Antibody binding to a Gp15 family bacteriophage protein

An aspartate in a loop, beside a second aspartate, marks this otherwise mostly helical site on a Gp15 family bacteriophage protein from Mycoplasmopsis. The binder is an antibody Fv with heavy and light chains, each numbered sequentially. All structures and effects described here come from computer prediction, not measurement.

Target sequence: MPLLIDYIQDLDLIVSAFKAQYNISPDMILKLKGKEFIAYLSALSDDTLLSKVITARSLDDSQLSDGYKELKKRFKLNLRANENSASSALVSFAKAMGRKGL

Starting design, the first running best: VH: QVQLVQSGAEVKKPGASVKVSCKASGYIFLVFAIHWVRQAPGQGLEWMGWISGSSGDTNYAQKFQGRVTMTRDTSISTAYMELSRLRSDDTAVYYCARGLGVINLGIGMLFKYWGQGTLVTVSS VL: DIQMTQSPSSLSASVGDRVTITCRASQSIYILLNWYQQKPGKAPKLLIYAASVLQSGVPSRFSGSGSGTDFTLTISSLQPEDFATYYCQQGYSEPFTFGQGTKVEIK

Backbone model:
Amino acid sequence: MPLLIDYIQDLDLIVSAFKAQYNISPDMILKLKGKEFIAYLSALSDDTLLSKVITARSLDDSQLSDGYKELKKRFKLNLRANENSASSALVSFAKAMGRKGL
Amino acid sequence: QVQLVQSGAEVKKPGASVKVSCKASGYIFLVFAIHWVRQAPGQGLEWMGWISGSSGDTNYAQKFQGRVTMTRDTSISTAYMELSRLRSDDTAVYYCARGLGVINLGIGMLFKYWGQGTLVTVSS
Amino acid sequence: DIQMTQSPSSLSASVGDRVTITCRASQSIYILLNWYQQKPGKAPKLLIYAASVLQSGVPSRFSGSGSGTDFTLTISSLQPEDFATYYCQQGYSEPFTFGQGTKVEIK
Repeated sequence: MPLLIDYIQDLDLIVSAFKAQYNISPDMILKLKGKEFIAYLSALSDDTLLSKVITARSLDDSQLSDGYKELKKRFKLNLRANENSASSALVSFAKAMGRKGL
Repeated sequence: QVQLVQSGAEVKKPGASVKVSCKASGYIFLVFAIHWVRQAPGQGLEWMGWISGSSGDTNYAQKFQGRVTMTRDTSISTAYMELSRLRSDDTAVYYCARGLGVINLGIGMLFKYWGQGTLVTVSS
Repeated sequence: DIQMTQSPSSLSASVGDRVTITCRASQSIYILLNWYQQKPGKAPKLLIYAASVLQSGVPSRFSGSGSGTDFTLTISSLQPEDFATYYCQQGYSEPFTFGQGTKVEIK
């Protein structure tokens, strides 16, 4: 099954969701252990933009409203989203944070 | 707005089966699993299992394995739970609830939306 | 299976009181703890998820805290509509288990 999230490309969506739902800053995210990071991520509300983007990616366009099709187009994944381990996900996120000066 | 509407109350004799329906609306049925949770009179909540809206894959609590069957019909956005070989201690209110769907990481389960419940009474 | 133990089993309190209910998991569930309110004859209603995140539409007098194995639900100023039974539920691993419930009665 293809990945529906890329921790580098989706960095801004992830940071925004953690701030909105948990009031956790990027610095605090980096202090989480890999399993903790995945736990917080997995408990994100379906109301967050990140969750809506993942929903759009998970379905064929025939199943999507125009709004969801636009999200899917705007946030189209590049084909490097193969990292699935909790440790690998957090490392990728940390690299993305370092690049953006977060 | 998300709604889960269940079929009406049932009275059954020991040894019979019951099939409860749960019609979903207000969200993309394929994205989310439907979970079934029961509550015996005056008792707490007991998770029974789930069915994927998209794949129809199921996972049952060990206690119900072999007696429960969960199915769904995506054309009418409806999930079903059938419990066989009923006993008097199966008397309970049976709820359907929408679980998590899109991030399939195998953890983080919560029940945001619930059906109204279906009372199943098993008595001789 | 992860066992969830709530305390107390019941309590009586007055309008305006601060009420605290605790929930203990038999093993670490990180922050994957949810709280539900249930009134007689009604389905459970999600109050708090991920230990501390308030569900939309839930009054701010409800709050949750904890991680790992020990969690609390607090009602800062009890209101007449808050009499109900409260359940914690771990979302970490199947079978998803609930605490036995805490019945809150208003004096």

With arginine in place of light Ile31, how does the binder compare with the running best? It is predicted to bind worse. The isoleucine in CDR-L1 rests against target Tyr40, whereas the variant cannot be placed reliably. A long, charged side chain probably suits that aromatic surface less well than a compact hydrocarbon.

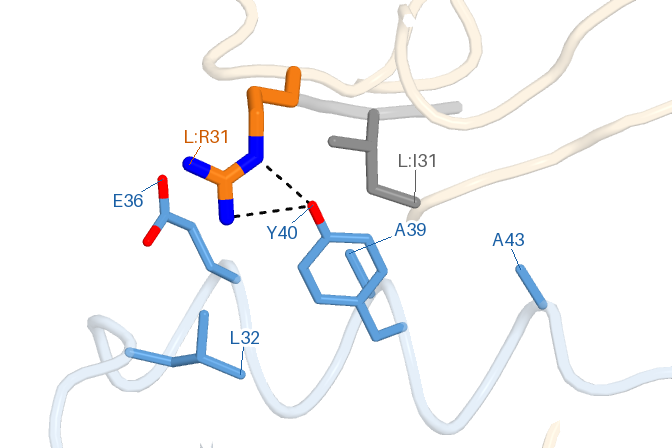
Arginine in place of light Ile31 near target Ala39 and Tyr40, with the old side chain gray, the new one orange and target residues blue. These views use one predicted model apiece and draw its polar contacts as dashes; a bond that most other predictions lack is treated as absent in the text.

Imagine a version that differs only by serine in place of light Val53. How would its affinity compare? Predicted affinity is much lower. The CDR-L2 valine lies against target Gln21 and Tyr22, and with serine no dependable binding arrangement emerges. The small, polar replacement may cover too little of this patch.

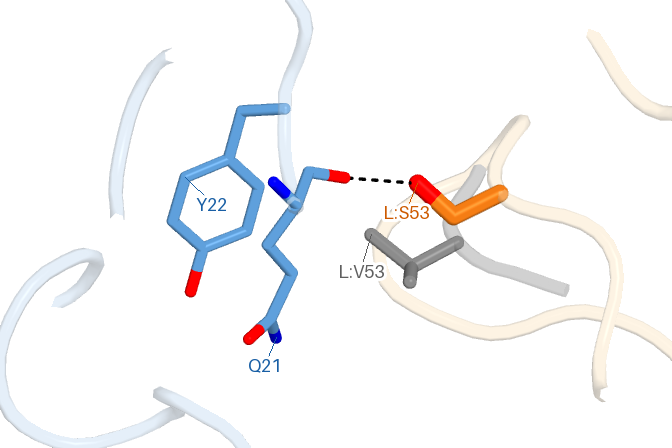
Serine in place of light Val53, with target Gln21 and Tyr22.

Up, down or flat: how do asparagine in place of heavy Arg98, tyrosine in place of heavy Lys112 and threonine in place of light Tyr49 affect binding? Sharply down, by prediction, with the pose left uncertain. Arg98 forms a salt bridge with target Asp46, Lys112 pairs with both Asp46 and Asp47, and Tyr49 meets target Gln21. Removing two positive charges opposite an acidic loop is plausibly costly, but the three mutations cannot be separated.

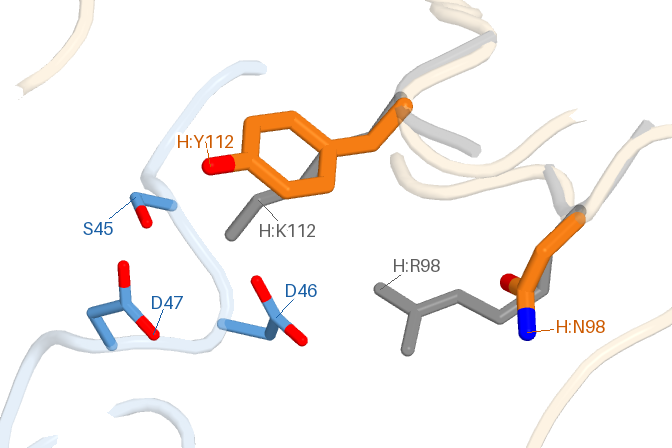
Asparagine at heavy 98 and tyrosine at heavy 112, overlaid on the earlier pose near target Asp46 and Asp47.

True or false: with aspartate in place of light Tyr49, the binder no longer binds as well? True, it is predicted to bind far less well. This framework tyrosine leans on target Gln21, and the variant finds no convincing fit. Aspartate probably lacks the ring's reach and may bring unwelcome negative charge toward the acidic loop.

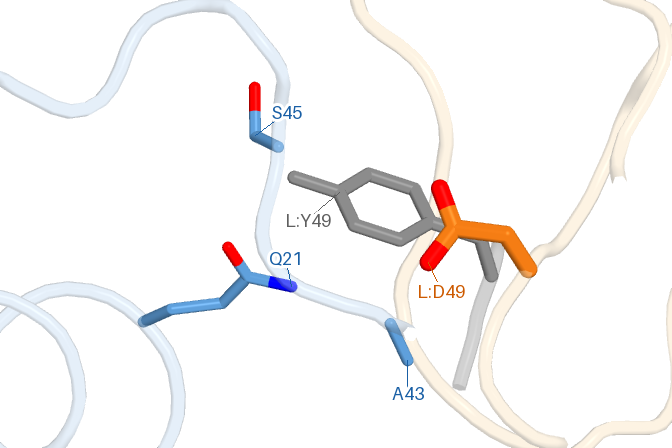
Aspartate in place of light Tyr49, with target Gln21, Ala43 and Ser45.

Is glutamine in place of heavy Leu30 an improvement? No, it is a large predicted step backward. The CDR-H1 leucine touches target Gln63, while the variant's placement is unresolved. Glutamine can form hydrogen bonds, but nonpolar surface seems more useful here.

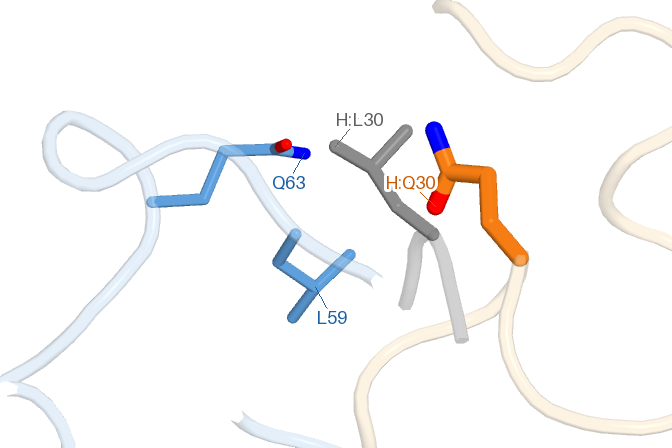
Glutamine in place of heavy Leu30, with target Leu59 and Gln63.

Would threonine in place of heavy Gly108 and tryptophan in place of light Ile31 make a stronger or weaker candidate? Much weaker, the prediction suggests, and without a trustworthy pose. Gly108 only grazes target Ser42, and Ile31 meets target Tyr40. Both mutations add bulk, so either could cause crowding.

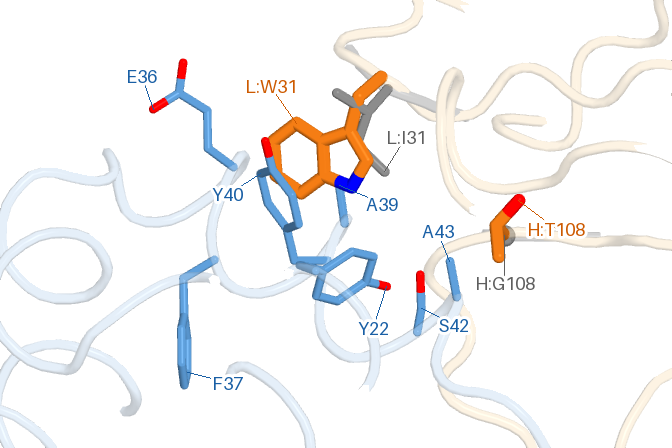
Tryptophan at light 31 and threonine at heavy 108, overlaid on the earlier pose near target Tyr40 and Ser42.

Following the introduction of asparagine in place of light Ile31, how does binding compare? It is predicted to be far worse. The contact with target Tyr40 gives way to an uncertain pose. Asparagine is close to isoleucine in size, which suggests that nonpolar character matters here as well as fit.

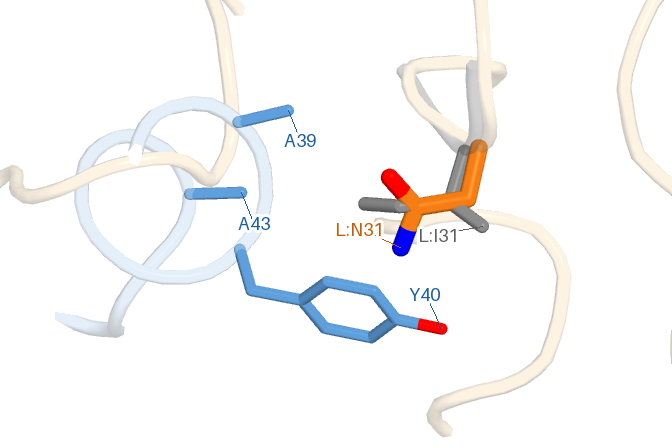
Asparagine in place of light Ile31, overlaid on the earlier pose near target Ala39, Tyr40 and Ala43.

Imagine leucine in place of heavy Ile28, with valine in place of both heavy Ile107 and light Ile31. How would affinity compare? Computed affinity is much lower, with no reliable placement. Ile28 contacts target Leu59; Ile107 contacts target Ile38, Ala39 and Ser42; Ile31 contacts target Tyr40. All three remain hydrophobic, so shape or reach probably matters at one or more of them.

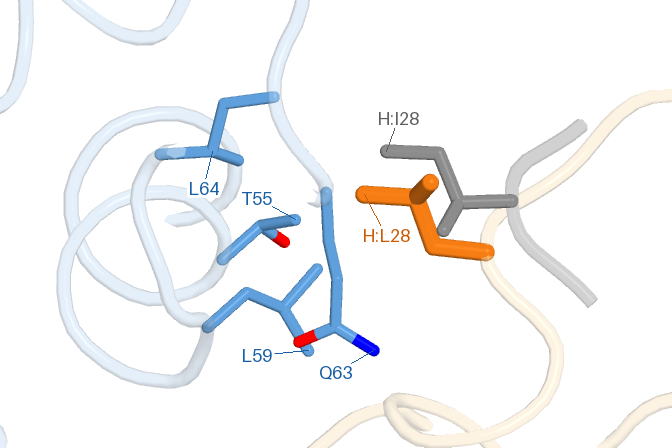
Leucine in place of heavy Ile28, with target Thr55, Leu59 and Gln63.

Up, down or flat: what follows from leucine in place of heavy Val31, threonine in place of heavy Ile103 and glutamine in place of heavy Ile107? Predicted binding goes far down, and the pose is doubtful. Val31 sits against target Thr55 and Leu59, Ile103 against target Ile54, and Ile107 against the helix bearing target Ile38. Making two CDR-H3 contacts polar may be responsible, though the larger leucine could contribute.

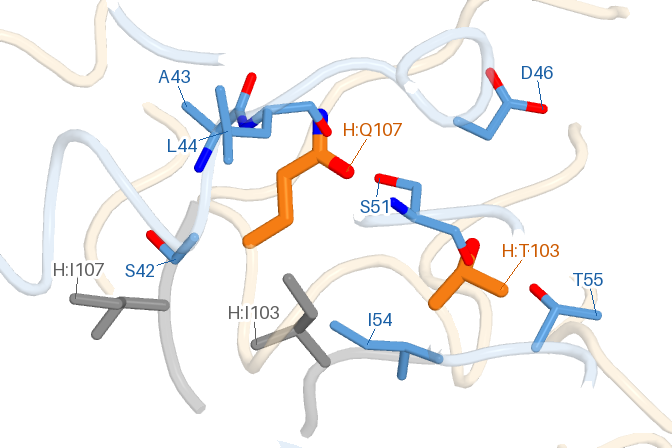
Glutamine at heavy 107 and threonine at heavy 103, overlaid on the earlier pose near target Ser42 and Ile54.

True or false: tyrosine in place of heavy Leu30, valine in place of heavy Ile103 and isoleucine in place of heavy Leu105 weaken binding? True, and greatly, according to the prediction. The original residues meet target Gln63, Ile54 and Ile38 respectively, while the variant has no well-defined pose. Altered shapes may spoil the packing, but no single mutation can be blamed.

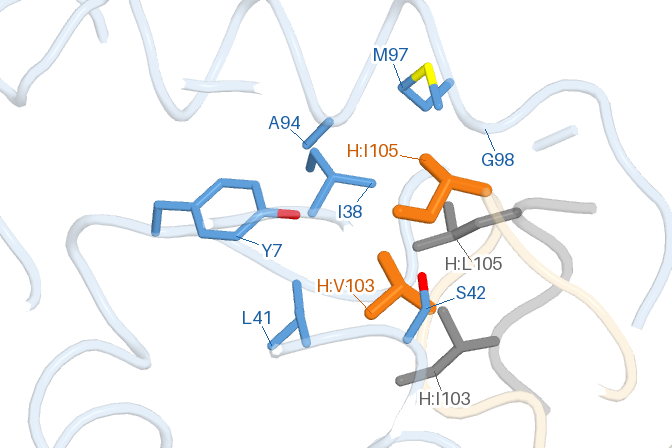
Isoleucine at heavy 105 and valine at heavy 103, with target Ile38, Leu41 and Ser42.

Are phenylalanine in place of heavy Met109, alanine in place of heavy Leu110 and aspartate in place of light Ser93 together an improvement? Yes, a predicted improvement, and this becomes the running best. None of these positions holds a steady target contact before or after, but the binder shifts. Heavy Ile28 gains target Tyr68, and heavy Leu100 meets target Ser45 and forms a backbone-to-backbone hydrogen bond with Asp46, while heavy Leu30 leaves target Gln63. The mutations may act by reshaping the CDR3 loops.

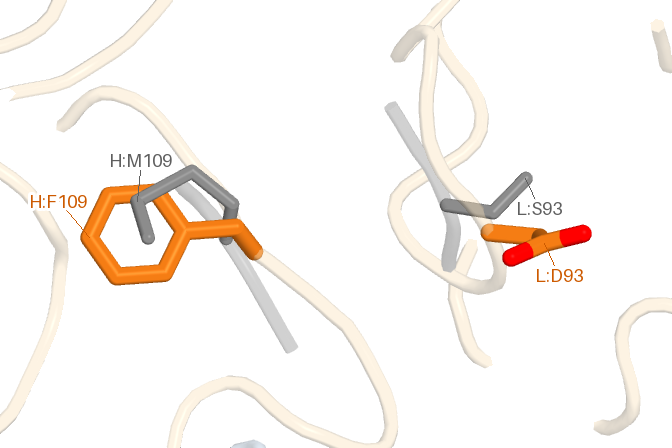
Phenylalanine at heavy 109 and aspartate at light 93, with no target residue close enough to draw.

Would tryptophan in place of light Tyr49 make a stronger or weaker candidate? Weaker, by prediction. Either ring contacts target Gln21 and Ser45, but hydrogen bonds disappear between heavy Leu100 and target Asp46, and between heavy Lys112 and target Ser45. The larger ring may disturb its neighbors' hold on the loop.

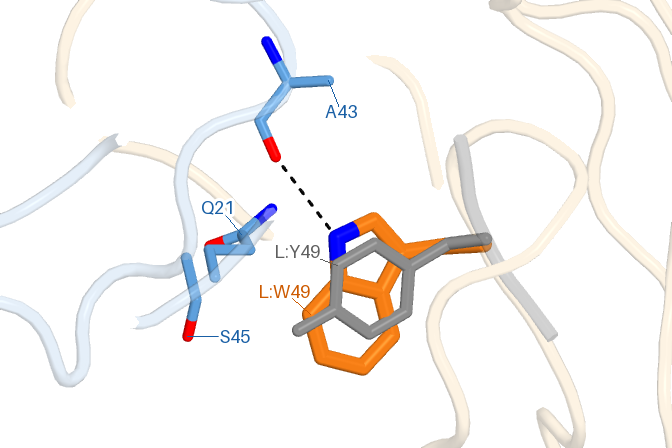
Tryptophan in place of light Tyr49, with target Gln21, Ala43 and Ser45.

With tyrosine in place of heavy Arg98, how does the binder compare? It is expected to bind worse. The salt bridge to target Asp46 goes, and tyrosine makes no lasting contact. The binder shifts, losing heavy Leu100's backbone bond to Asp46 and heavy Ile28's contacts with target Leu59 and Tyr68. The charge pair appears to help position the wider interface.

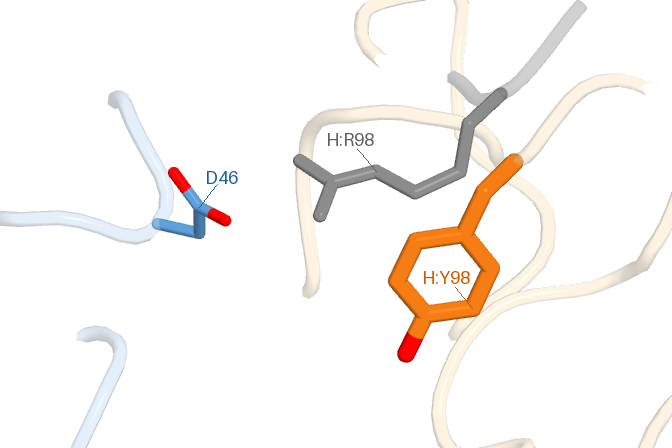
Tyrosine in place of heavy Arg98, with target Asp46.

Imagine asparagine in place of heavy Ser52 and tryptophan in place of light Phe96. How would affinity compare? Predicted affinity is higher, and both mutations join the running best. Neither position, in CDR-H2 or CDR-L3, steadily touches the target with either residue. Elsewhere, heavy Leu30 regains target Gln63, light Ile31 reaches target Tyr22 and light Leu32 reaches target Ala43, although heavy Lys112 loses its hydrogen bond to target Ser45. The benefit seems indirect and belongs to the pair.

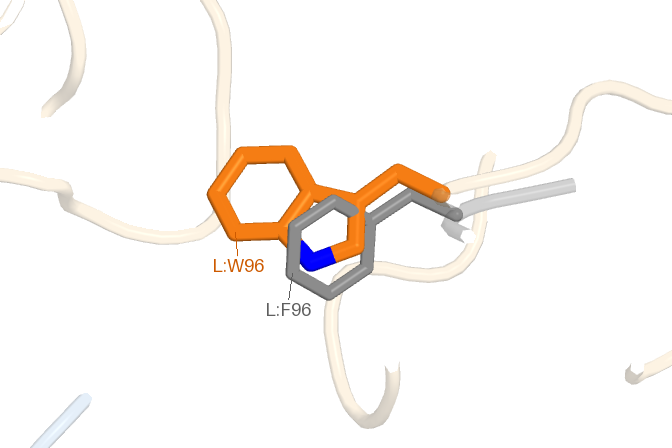
Tryptophan in place of light Phe96, with no target residue close enough to draw.

Up, down or flat: what is the effect of proline in place of heavy Asn104, isoleucine in place of light Leu32 and phenylalanine in place of light Val53? Steeply down, as computed. Proline adds contacts with target Leu4 and Ile54, isoleucine keeps target Ala39 but loses Ala43, and phenylalanine keeps target Tyr22 while trading Gln21 for Tyr40. Heavy Leu105 gains hydrophobic partners as heavy Ile103 loses target Leu41 and Ser42. Proline may distort CDR-H3, but these mixed changes do not identify a cause.

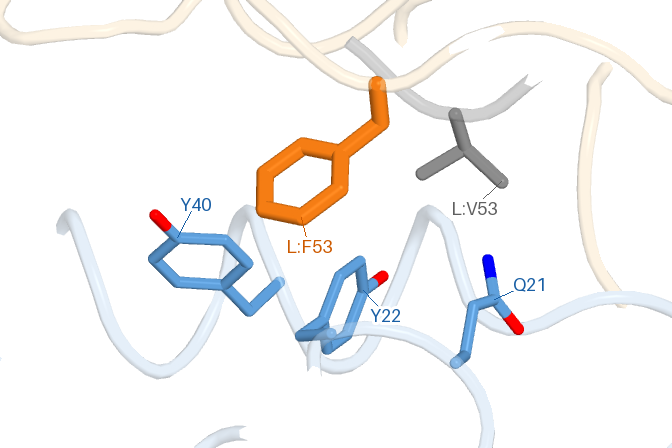
Phenylalanine in place of light Val53, with target Gln21, Tyr22 and Tyr40.

True or false: with asparagine in place of heavy Gly99, the binder no longer binds as well? False, it is predicted to bind better and becomes the running best. Neither residue has a steady target contact. Heavy Leu100, Ile103 and Leu105 gain target Ala43, Leu44 and Leu41 respectively, while contacts elsewhere with target Met1, Ser42 and Ala43 drop away. Replacing flexible glycine may settle CDR-H3 into a better-fitting shape.

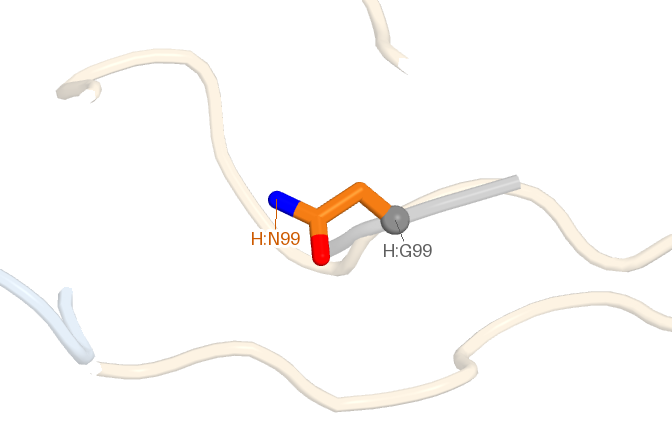
Asparagine in place of heavy Gly99, with no target residue close enough to draw.

Is serine in place of heavy Val31 an improvement? No, predicted binding is on par, and valine stays. Serine only brushes target Thr55 and Leu59, where valine packs. Heavy Ile28 loses target Leu59, while heavy Ile107 gains target Ile38. Close packing at position 31 appears dispensable.

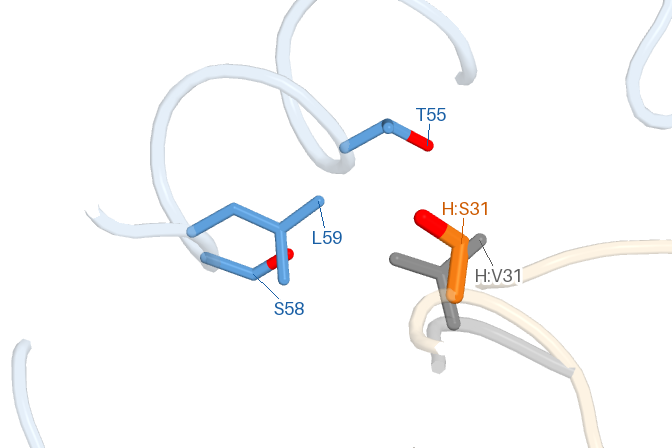
Serine in place of heavy Val31, with target Thr55, Ser58 and Leu59.

Would phenylalanine in place of heavy Ile28, with tyrosine in place of both heavy Val31 and heavy Phe109, make a stronger or weaker candidate? Far weaker, in the prediction. Phe28 keeps target Leu59 but trades Tyr68 for Thr55, Tyr31 hydrogen-bonds to target Ser58, and Tyr109 skims target Ser42. The binder moves, and heavy Leu30, Leu100 and Val102 lose target Leu59, Ala43 and Ile54 respectively. The added bulk may displace more useful packing than it supplies.

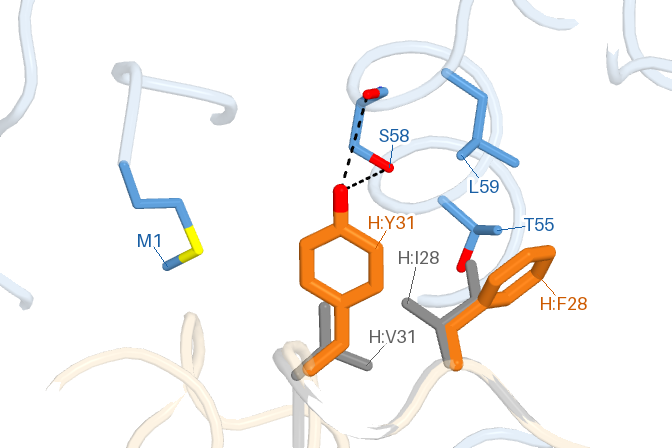
Tyrosine at heavy 31 and phenylalanine at heavy 28 near target Thr55, Ser58 and Leu59, with the old binder overlaid on the new pose.

The best design overall carries heavy Asn52, Asn99, Phe109 and Ala110 with light Asp93 and Trp96. It is predicted to bind far better than the start, with a confidently modelled interface.

Final design: VH: QVQLVQSGAEVKKPGASVKVSCKASGYIFLVFAIHWVRQAPGQGLEWMGWINGSSGDTNYAQKFQGRVTMTRDTSISTAYMELSRLRSDDTAVYYCARNLGVINLGIGFAFKYWGQGTLVTVSS VL: DIQMTQSPSSLSASVGDRVTITCRASQSIYILLNWYQQKPGKAPKLLIYAASVLQSGVPSRFSGSGSGTDFTLTISSLQPEDFATYYCQQGYDEPWTFGQGTKVEIK

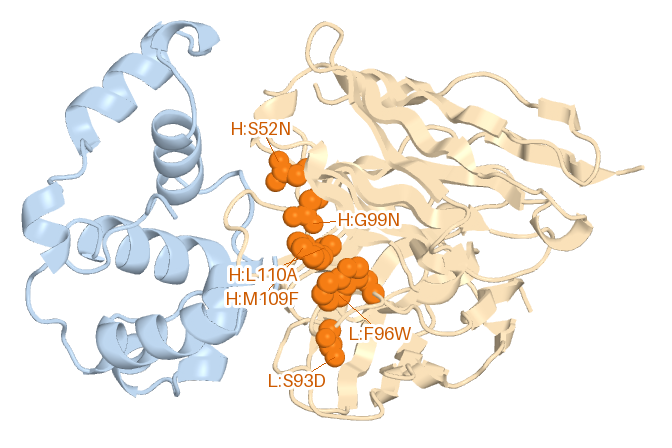
The final complex, with the target pale blue, the binder pale orange and side chains that differ from the start as orange spheres.

For this target, the predictions favor positive charge opposite Asp46 and Asp47, supplied by heavy Arg98 and Lys112, alongside heavy Leu100's backbone bond to Asp46. They favor aliphatic side chains at heavy 102, 103, 105 and 107 against the target surface around Leu41, Ser42 and Ile54, though these positions are altered only in combinations, if at all. Heavy Ile28 and Leu30 cover target Leu59, while heavy 31 tolerates a small polar residue. On the light chain, the preferred residues are isoleucine at 31 against target Tyr40, tyrosine at 49 against target Gln21 and Ser45, and valine at 53 against target Gln21 and Tyr22.

The predictions argue against removing the Arg98 charge, putting polar residues at heavy 30 or light 31 and 53, or making light 49 acidic or bulkier. They favor keeping those contacts and adjusting the loop residues that support them, since every gain here comes from positions without a steady target contact.